Nanobody variants against a peptide ABC transporter permease

The target was a peptide ABC transporter permease from Erythrobacteraceae, possibly a single domain of it.

Target sequence: MQTAPLDNVVHANLRLRRAYGPQYGDPAGQVEILLPEIAQVQREFPILFTRDADGAAVPIAILGLEPHESLFARDDYWDARYVPALMQKGPFLLGKSDSDDPAVHIILDHPKVTEDEQASDALFLKHGGHAPALESALESLRMIHSSLQSTRQMARALDEAGLIQPLSLNVQVSDTKAIKFDNFHAIMPEALRRLENAKLGELNQQGFLQSAILIAHSLGNMNDLVRRKRMHED

Starting nanobody sequence: QVQLVESGGGLVQPGGSLRLSCAASGFTISDSAMTWVRQAPGKGPEWIAVIIGGFIMTRTDSTKGRFTISRDNAKNTLYLQMTSLKPEDTALYYCAKLNPGSLVMDYRGPGTQVTVSS

Backbone model:
Amino acid sequence: MQTAPLDNVVHANLRLRRAYGPQYGDPAGQVEILLPEIAQVQREFPILFTRDADGAAVPIAILGLEPHESLFARDDYWDARYVPALMQKGPFLLGKSDSDDPAVHIILDHPKVTEDEQASDALFLKHGGHAPALESALESLRMIHSSLQSTRQMARALDEAGLIQPLSLNVQVSDTKAIKFDNFHAIMPEALRRLENAKLGELNQQGFLQSAILIAHSLGNMNDLVRRKRMHED
Amino acid sequence: QVQLVESGGGLVQPGGSLRLSCAASGFTISDSAMTWVRQAPGKGPEWIAVIIGGFIMTRTDSTKGRFTISRDNAKNTLYLQMTSLKPEDTALYYCAKLNPGSLVMDYRGPGTQVTVSS
């Protein structure tokens, strides 16, 4: 992995490939999501939780039913209206700088970094300002950075309220093939009906109640995942 | 007219087994999301399992491995196979039809009582 501080002179000719999929460095199977994007993610993706090494709940969107699968990436095209922030940030990272503010770095050997003008977008305008593709990627990078703690706070509050419950997920892909997952947790709509009044008020004041409702009802998107999977097997 | 009618409950000793049935009429269960929910006295409802499209989601904390949701599309019937029953499984068990896109409960049945007691 070759990283460098992003520079509008050194990197003036670099471009972002307009392509999506695991072969372009995008997440496969699942992707972590941040609190500010839940409403967008909820529209098209099931939202579940995993547990990190410390047992903390981590919200994720399901992109595929196998570890290396992305059911929304077709012929390099992203077949959804929303691109999750961890994909939209592309090859960019926040790194240390001489100032108190983090500096943007670029992964130079990232599969989306190219000088080829075909099916790609410039990073910089002719006079060195940010091109729209770069600005969009940096907006996602900043949102990730600024919302990590609030996302962890939300997940912890929902977990402490008893809303995040372990599940076994069994997917019938064909007459002869089924896939089972045991590592996921979910918020089921019925769990919301058991909240005590004081806890309900606390979650609402923090803005987490609306997140819990959106997460719970995102599970209706499972039908679309199965439909996409069956189309891939055809 | 949509109807859901549960059956198969009753009194059973700890360690016993029961199979609950939910006969559906007025809609095709394979076109819907279907769930089993239980409610013990003085407690809120507890979901057990959901069938949605080609997915089965089963909670694993309170019922780990003991309960299996299934359906027979030809009979338009949903099932809950319960094994190794415990006194804490005592509850009213009901099935419900959910909207598959939103998981909002459209209809529920009256339920069947399961009592696990020695």

Every structure and outcome here reflects how a prediction model saw the interface, and none was measured in a laboratory.

Variant 1. The replacement S102T altered a binder CDR3 serine whose backbone hydrogen-bonded to target H217. It was predicted to be neutral, and the starting design remained the parent sequence. Threonine kept the bond, probably because a backbone interaction depends little on an added methyl group.

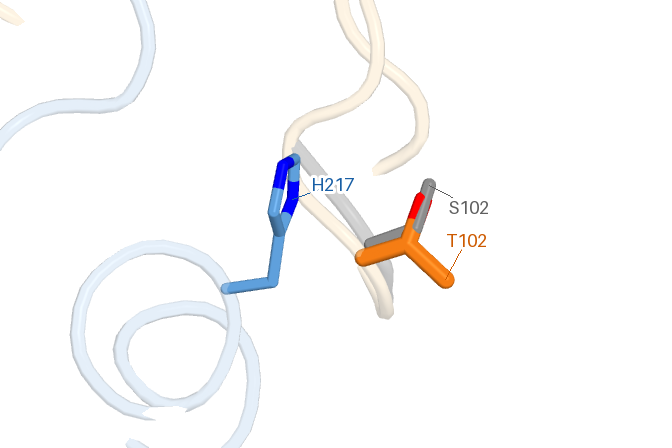
S102T beside target H217, with the old side chain in gray, the new one in orange and target residues in blue. Throughout, dashed lines are the polar contacts of just the one model drawn; a bond that most other predictions lack is treated as absent in the text.

Variant 2. I56T, S102T and M105R were made together. Binder I56 in CDR2 had paired backbone to backbone with target N170, S102 had bonded to target H217, and M105 in CDR3 had grazed target E190. Predicted affinity was higher, and this became the parent sequence. Both backbone bonds persisted, and binder T60 gained a hydrogen bond to the backbone of target P166. R105 formed a salt bridge with target E190, although it also lay near the like charge of target R193. Since S102T alone had been neutral, the likely contributors were the salt bridge and threonine, a polar residue well suited to strands, at position 56.

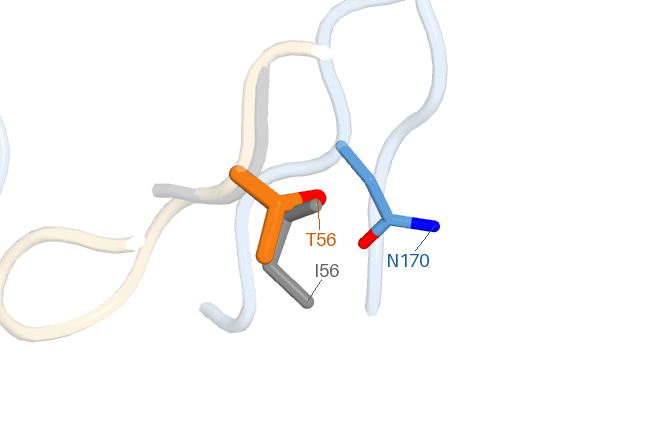
I56T beside target N170.

Variant 3. I52M changed a CDR2 residue that had rested against target helix residue N223. The variant was predicted to bind more tightly and was carried forward. M52 itself only brushed target L219, but binder M57 gained packing against target M222. The flexible, unbranched methionine may have helped indirectly by letting its neighbor settle.

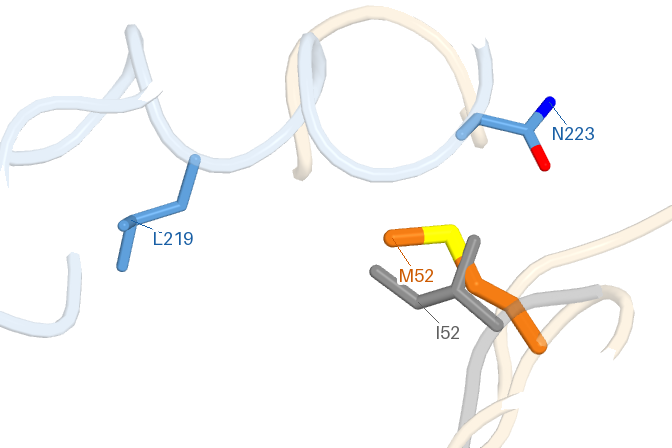
I52M with target L219 and N223.

Variant 4. F55L and R59I in CDR2 were combined with L103H in CDR3. Binder F55 had sat against the hydrophobic target residues L169, V171, M222 and V226, R59 had skimmed target Q165 to L167, and L103 had leaned on target L219. Predicted affinity was far lower, so the parent sequence was kept. L55 and I59 retained their contacts and H103 met target L219 and G220, but binder W47 lost its hydrogen bond to target Q165 and its packing with L167. A polar histidine on a nonpolar surface was one plausible cause, though it was not isolated.

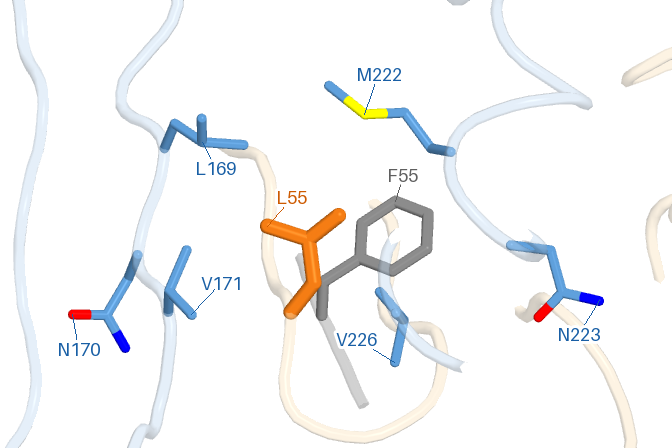
F55L among target L169, V171, M222 and V226.

Variant 5. G101Y replaced a CDR3 glycine in faint contact with target H217, G220 and N221. Predicted affinity was about unchanged, and the replacement was not adopted. Tyrosine only grazed target H217 and G220, suggesting that its ring found no pocket to fill.

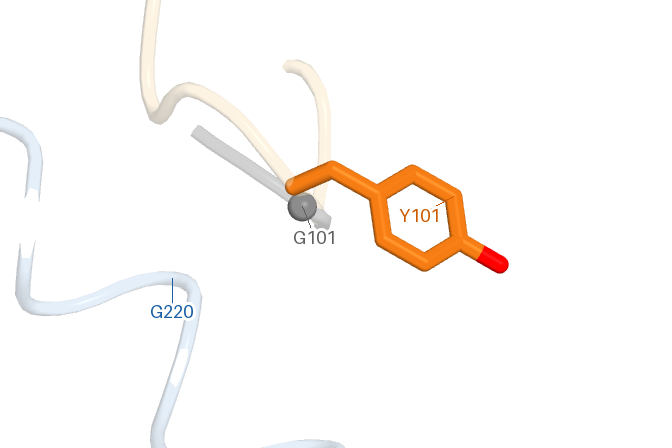
G101Y near target G220.

Variant 6. F55V, P100T and R105M altered the binder's ring on the hydrophobic patch, a CDR3 proline lightly touching target G220 and N223, and the arginine paired with target E190. The combination was predicted to be neutral, leaving the parent sequence in place. V55 still reached target M222 and V226 but no longer packed against L169 or V171, and the salt bridge disappeared. Binder M52 took over from M57 against target M222. The contacts did not explain why these losses were tolerated.

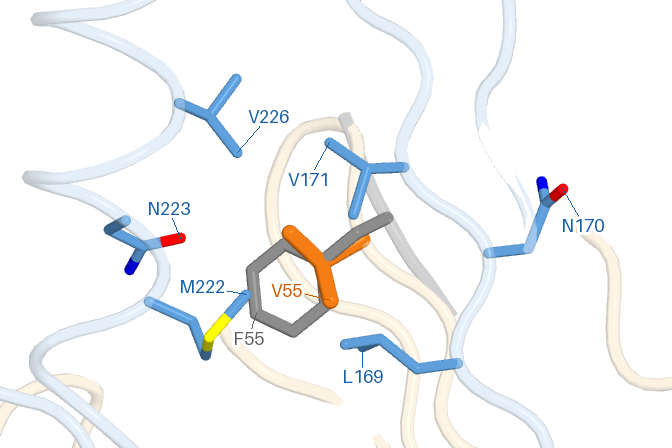
F55V among target L169, V171, M222 and V226.

Variant 7. F55I, T102S and R105M changed binder residues that had engaged the target's hydrophobic patch, H217 and E190, respectively. The variant was predicted to bind about as tightly as the parent sequence, which was retained. I55 contacted target M222 and V226, S102 kept the backbone bond, and M105 scarcely reached target E190. Apparently neither the aromatic ring nor the salt bridge was essential in this background.

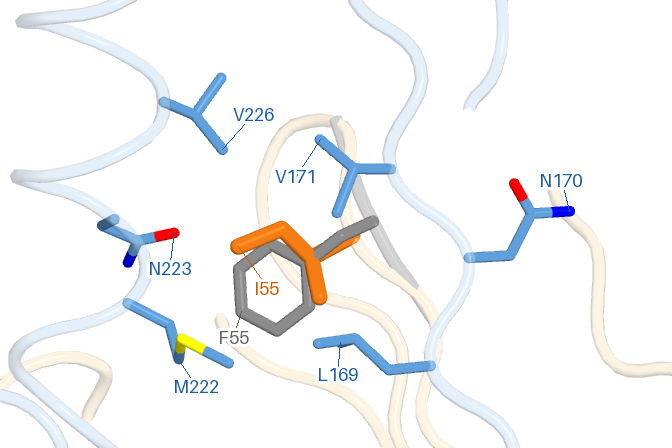
F55I among target L169, V171, M222 and V226.

Variant 8. M57Q, P100Y and T102Y came together. Binder M57 had nestled against target L167 and M222, P100 had brushed target G220 and N223, and T102 had bonded to target H217. The variant was predicted to bind far more weakly and was dropped. It could not be placed reliably on the target, so its contacts were unknown. Glutamine may have been too polar for its hydrophobic site, or the tyrosines may have crowded CDR3.

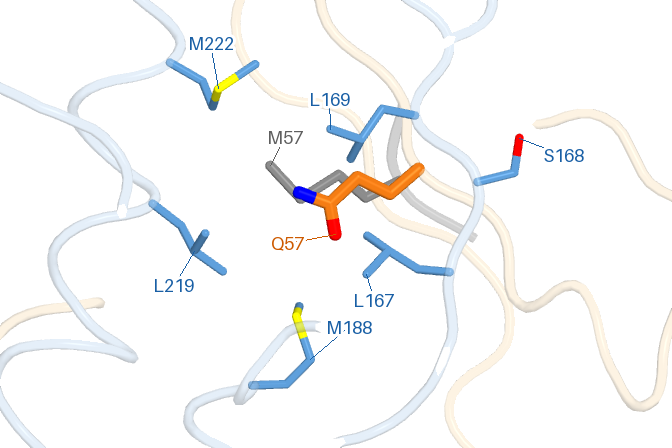
M57Q with target L167, L169, M188, L219 and M222.

Variant 9. T56I, T102S and R105M restored starting residues where the binder had made backbone bonds to target N170 and H217 and a salt bridge to E190. The set was predicted to be deleterious and was not kept. The backbone bonds survived, but the salt bridge and the packing of binder M57 against target M222 were lost. Variant 7 had tolerated T102S and R105M alongside F55I, which pointed tentatively to T56I.

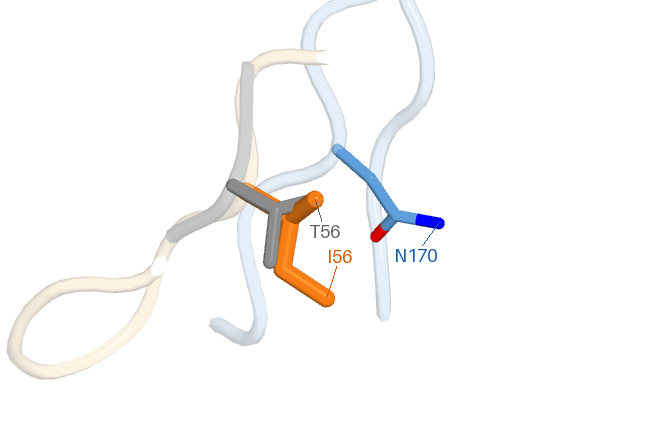
T56I beside target N170.

Variant 10. S30G in CDR1 accompanied P100N and G101K in CDR3. Binder S30 had made no lasting contact, while P100 and G101 had lightly touched the target helix around G220. These replacements were predicted to be beneficial together, and all entered the parent sequence. G30 stayed clear of the target, and N100 and K101 remained peripheral. Nearby, binder T102 exchanged its bond to target H217 for packing, V104 settled against target P189, and R105 against target R193. The gain may have come from a reseating of CDR3.

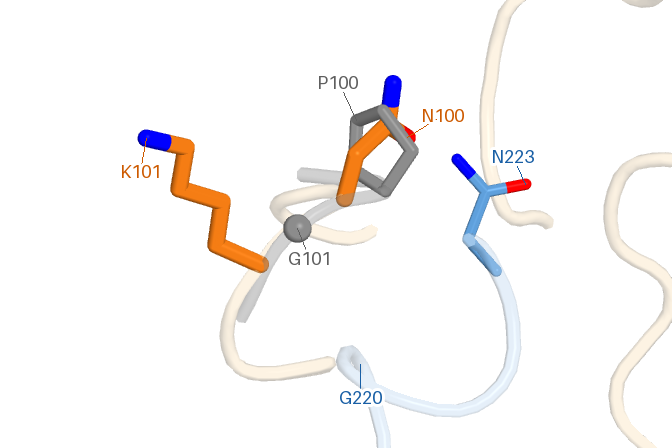
G101K and P100N with target G220 and N223.

Variant 11. M57N, T58M and R105Y were combined. Binder M57 had contacted target L167, L169 and M222, T58 had paired with the backbone of target S168, and R105 had engaged target E190 and R193. Predicted affinity was much lower, and the parent sequence stood. No dependable binding arrangement emerged. As in variant 8, a polar amide had replaced M57, suggesting a need for hydrophobic character there, although other replacements were present both times.

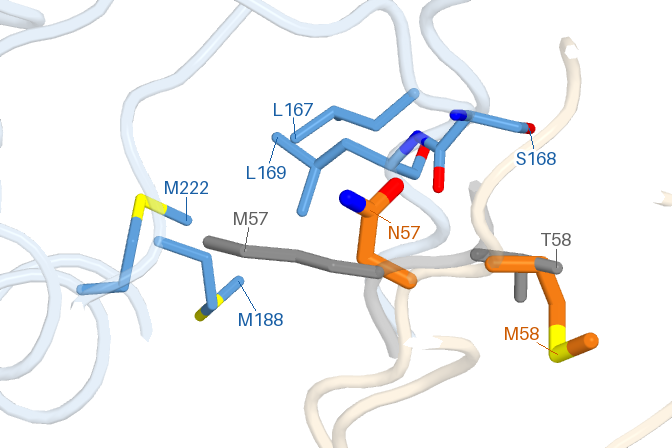
M57N and T58M, laid onto the parent sequence's pose, with target L167, S168, L169, M188 and M222.

Variant 12. T58F alone changed the CDR2 threonine paired with target S168. The model predicted weaker binding, and threonine was retained. The backbone bond held, but binder W47 and M57 both lost their packing against target L167. The bulky ring probably disturbed the fit along the paired strands.

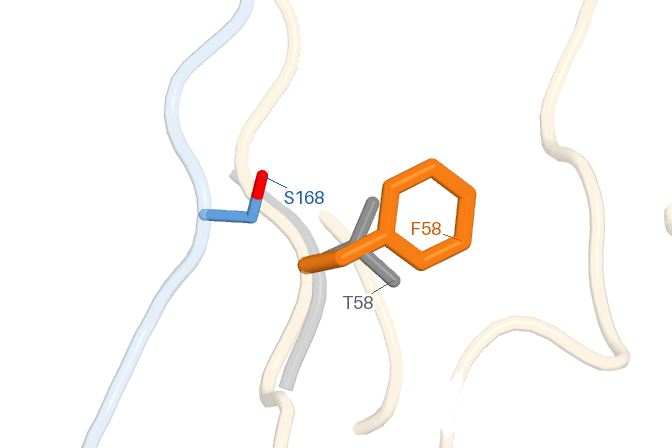
T58F beside target S168.

Variant 13. T56N and T58V altered binder residues paired with target N170 and S168, while L103D replaced a leucine lying against target P189, L219 and G220. The combination was predicted to be strongly deleterious and was discarded. Strand pairing persisted, and N56 even added a hydrogen bond to target N170. However, D103 had no stable contact, and the binder framework lost interactions with target E190, R193 and R194. The cost of burying a charge in the leucine's nonpolar site was a likely contributor.

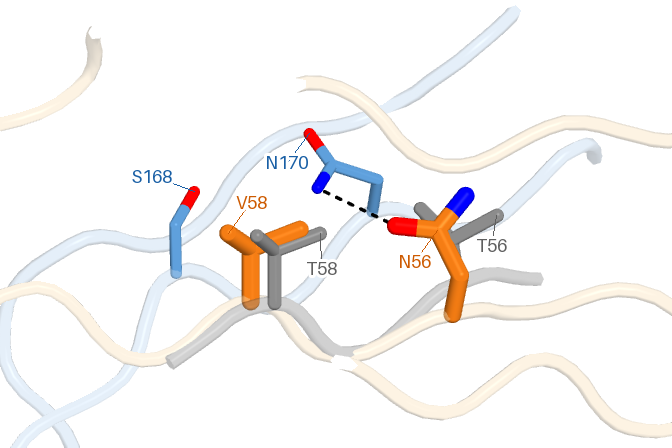
T56N and T58V with target S168 and N170.

Variant 14. T56I, K101G and R105M changed the binder's backbone partner for target N170, a lysine skimming target H217 and G220, and the arginine at target E190 and R193. Predicted affinity was lower, so none was carried forward. I56 kept its bond and G101 stayed peripheral, while the salt bridge and the packing of binder R59 against target Q165 disappeared. The result echoed variant 9, suggesting that losing T56 and R105 together was costly.

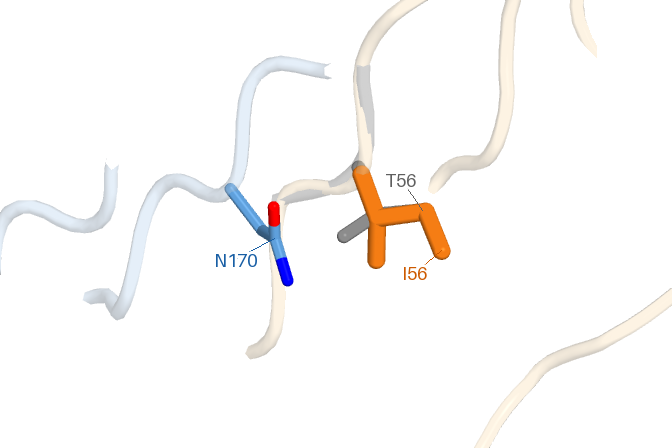
T56I next to target N170.

Variant 15. F55V, K101G and R105E affected binder residues at the target's hydrophobic patch, near H217 and G220, and against E190 and R193, respectively. This variant was predicted to bind more weakly and was set aside. V55 covered less of the patch, E105 made no persistent contact, and binder P45 and V104 lost their packing against target R193 and P189. Because F55V had been tolerated in variant 6, repulsion between E105 and target E190, or the loss of K101, seemed more likely responsible.

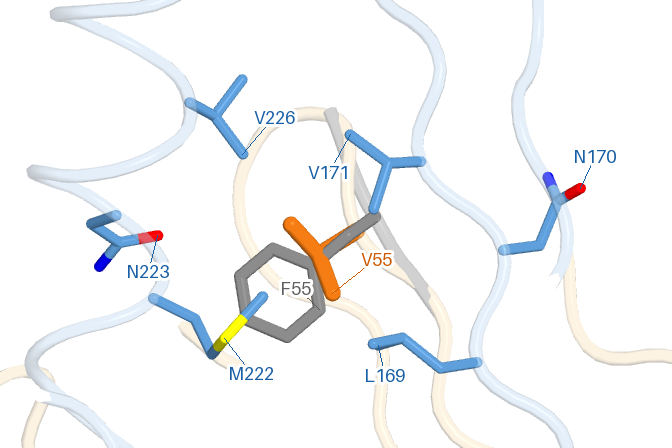
F55V with target L169, V171, M222 and V226.

Variant 16. F55V, R59S and L103A shortened binder side chains that had contacted the target's hydrophobic patch, Q165, and the surface formed by P189, L219 and G220. The set was predicted to be deleterious, and the parent sequence was unchanged. V55 no longer packed against target L169, S59 lost target Q165, and A103 kept only target L219. Binder V104 and R105 also lost packing, so alanine may have been too small to seat CDR3, though a role for R59S could not be excluded.

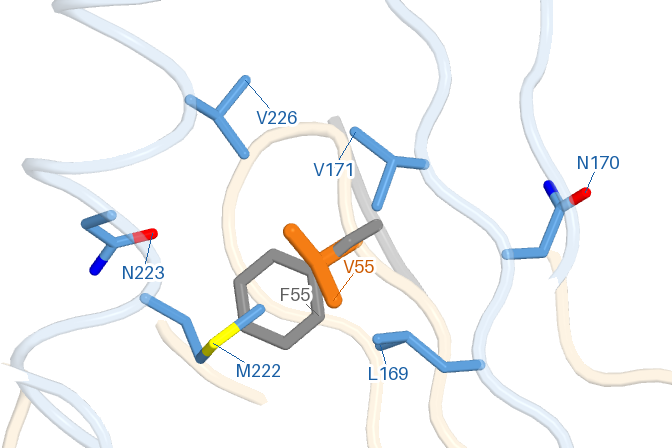
F55V near target L169, V171, M222 and V226.

Variant 10 was the best design overall and was predicted to bind far more tightly than the starting nanobody. It carried S30G, I52M, I56T, P100N, G101K, S102T and M105R.

Final sequence: QVQLVESGGGLVQPGGSLRLSCAASGFTIGDSAMTWVRQAPGKGPEWIAVIMGGFTMTRTDSTKGRFTISRDNAKNTLYLQMTSLKPEDTALYYCAKLNNKTLVRDYRGPGTQVTVSS

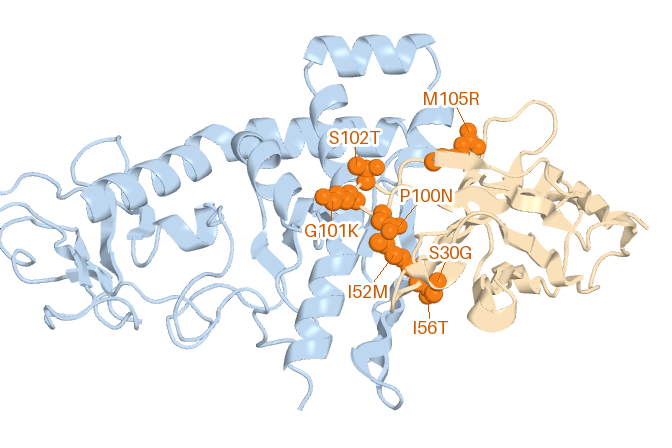
The final complex, with the target in pale blue, the binder in pale orange and side chains that differ from the start as orange spheres.

The predictions favored a binder whose backbone at G54, T56, T58 and T60 paired with target strand residues Q172, N170, S168 and P166, with threonine preferred at 56 and 58. Binder W47 supported this from the framework, bonding to target Q165 and lying against L167, M188 and E190. Beside the strand, the favored binder residues were methionine at 52 and 57 and a hydrophobic side chain, not necessarily aromatic, at 55.

In CDR3, the predictions favored leucine at 103 against target P189, L219 and G220, and arginine at 105 near target E190, although methionine was sometimes tolerated there. N100 and K101 were favored as a group with G30. The binder choices to avoid were phenylalanine at 58 and, judging only from combined replacements, polar amides at 57, small, polar or charged residues at 103, and a negative charge at 105.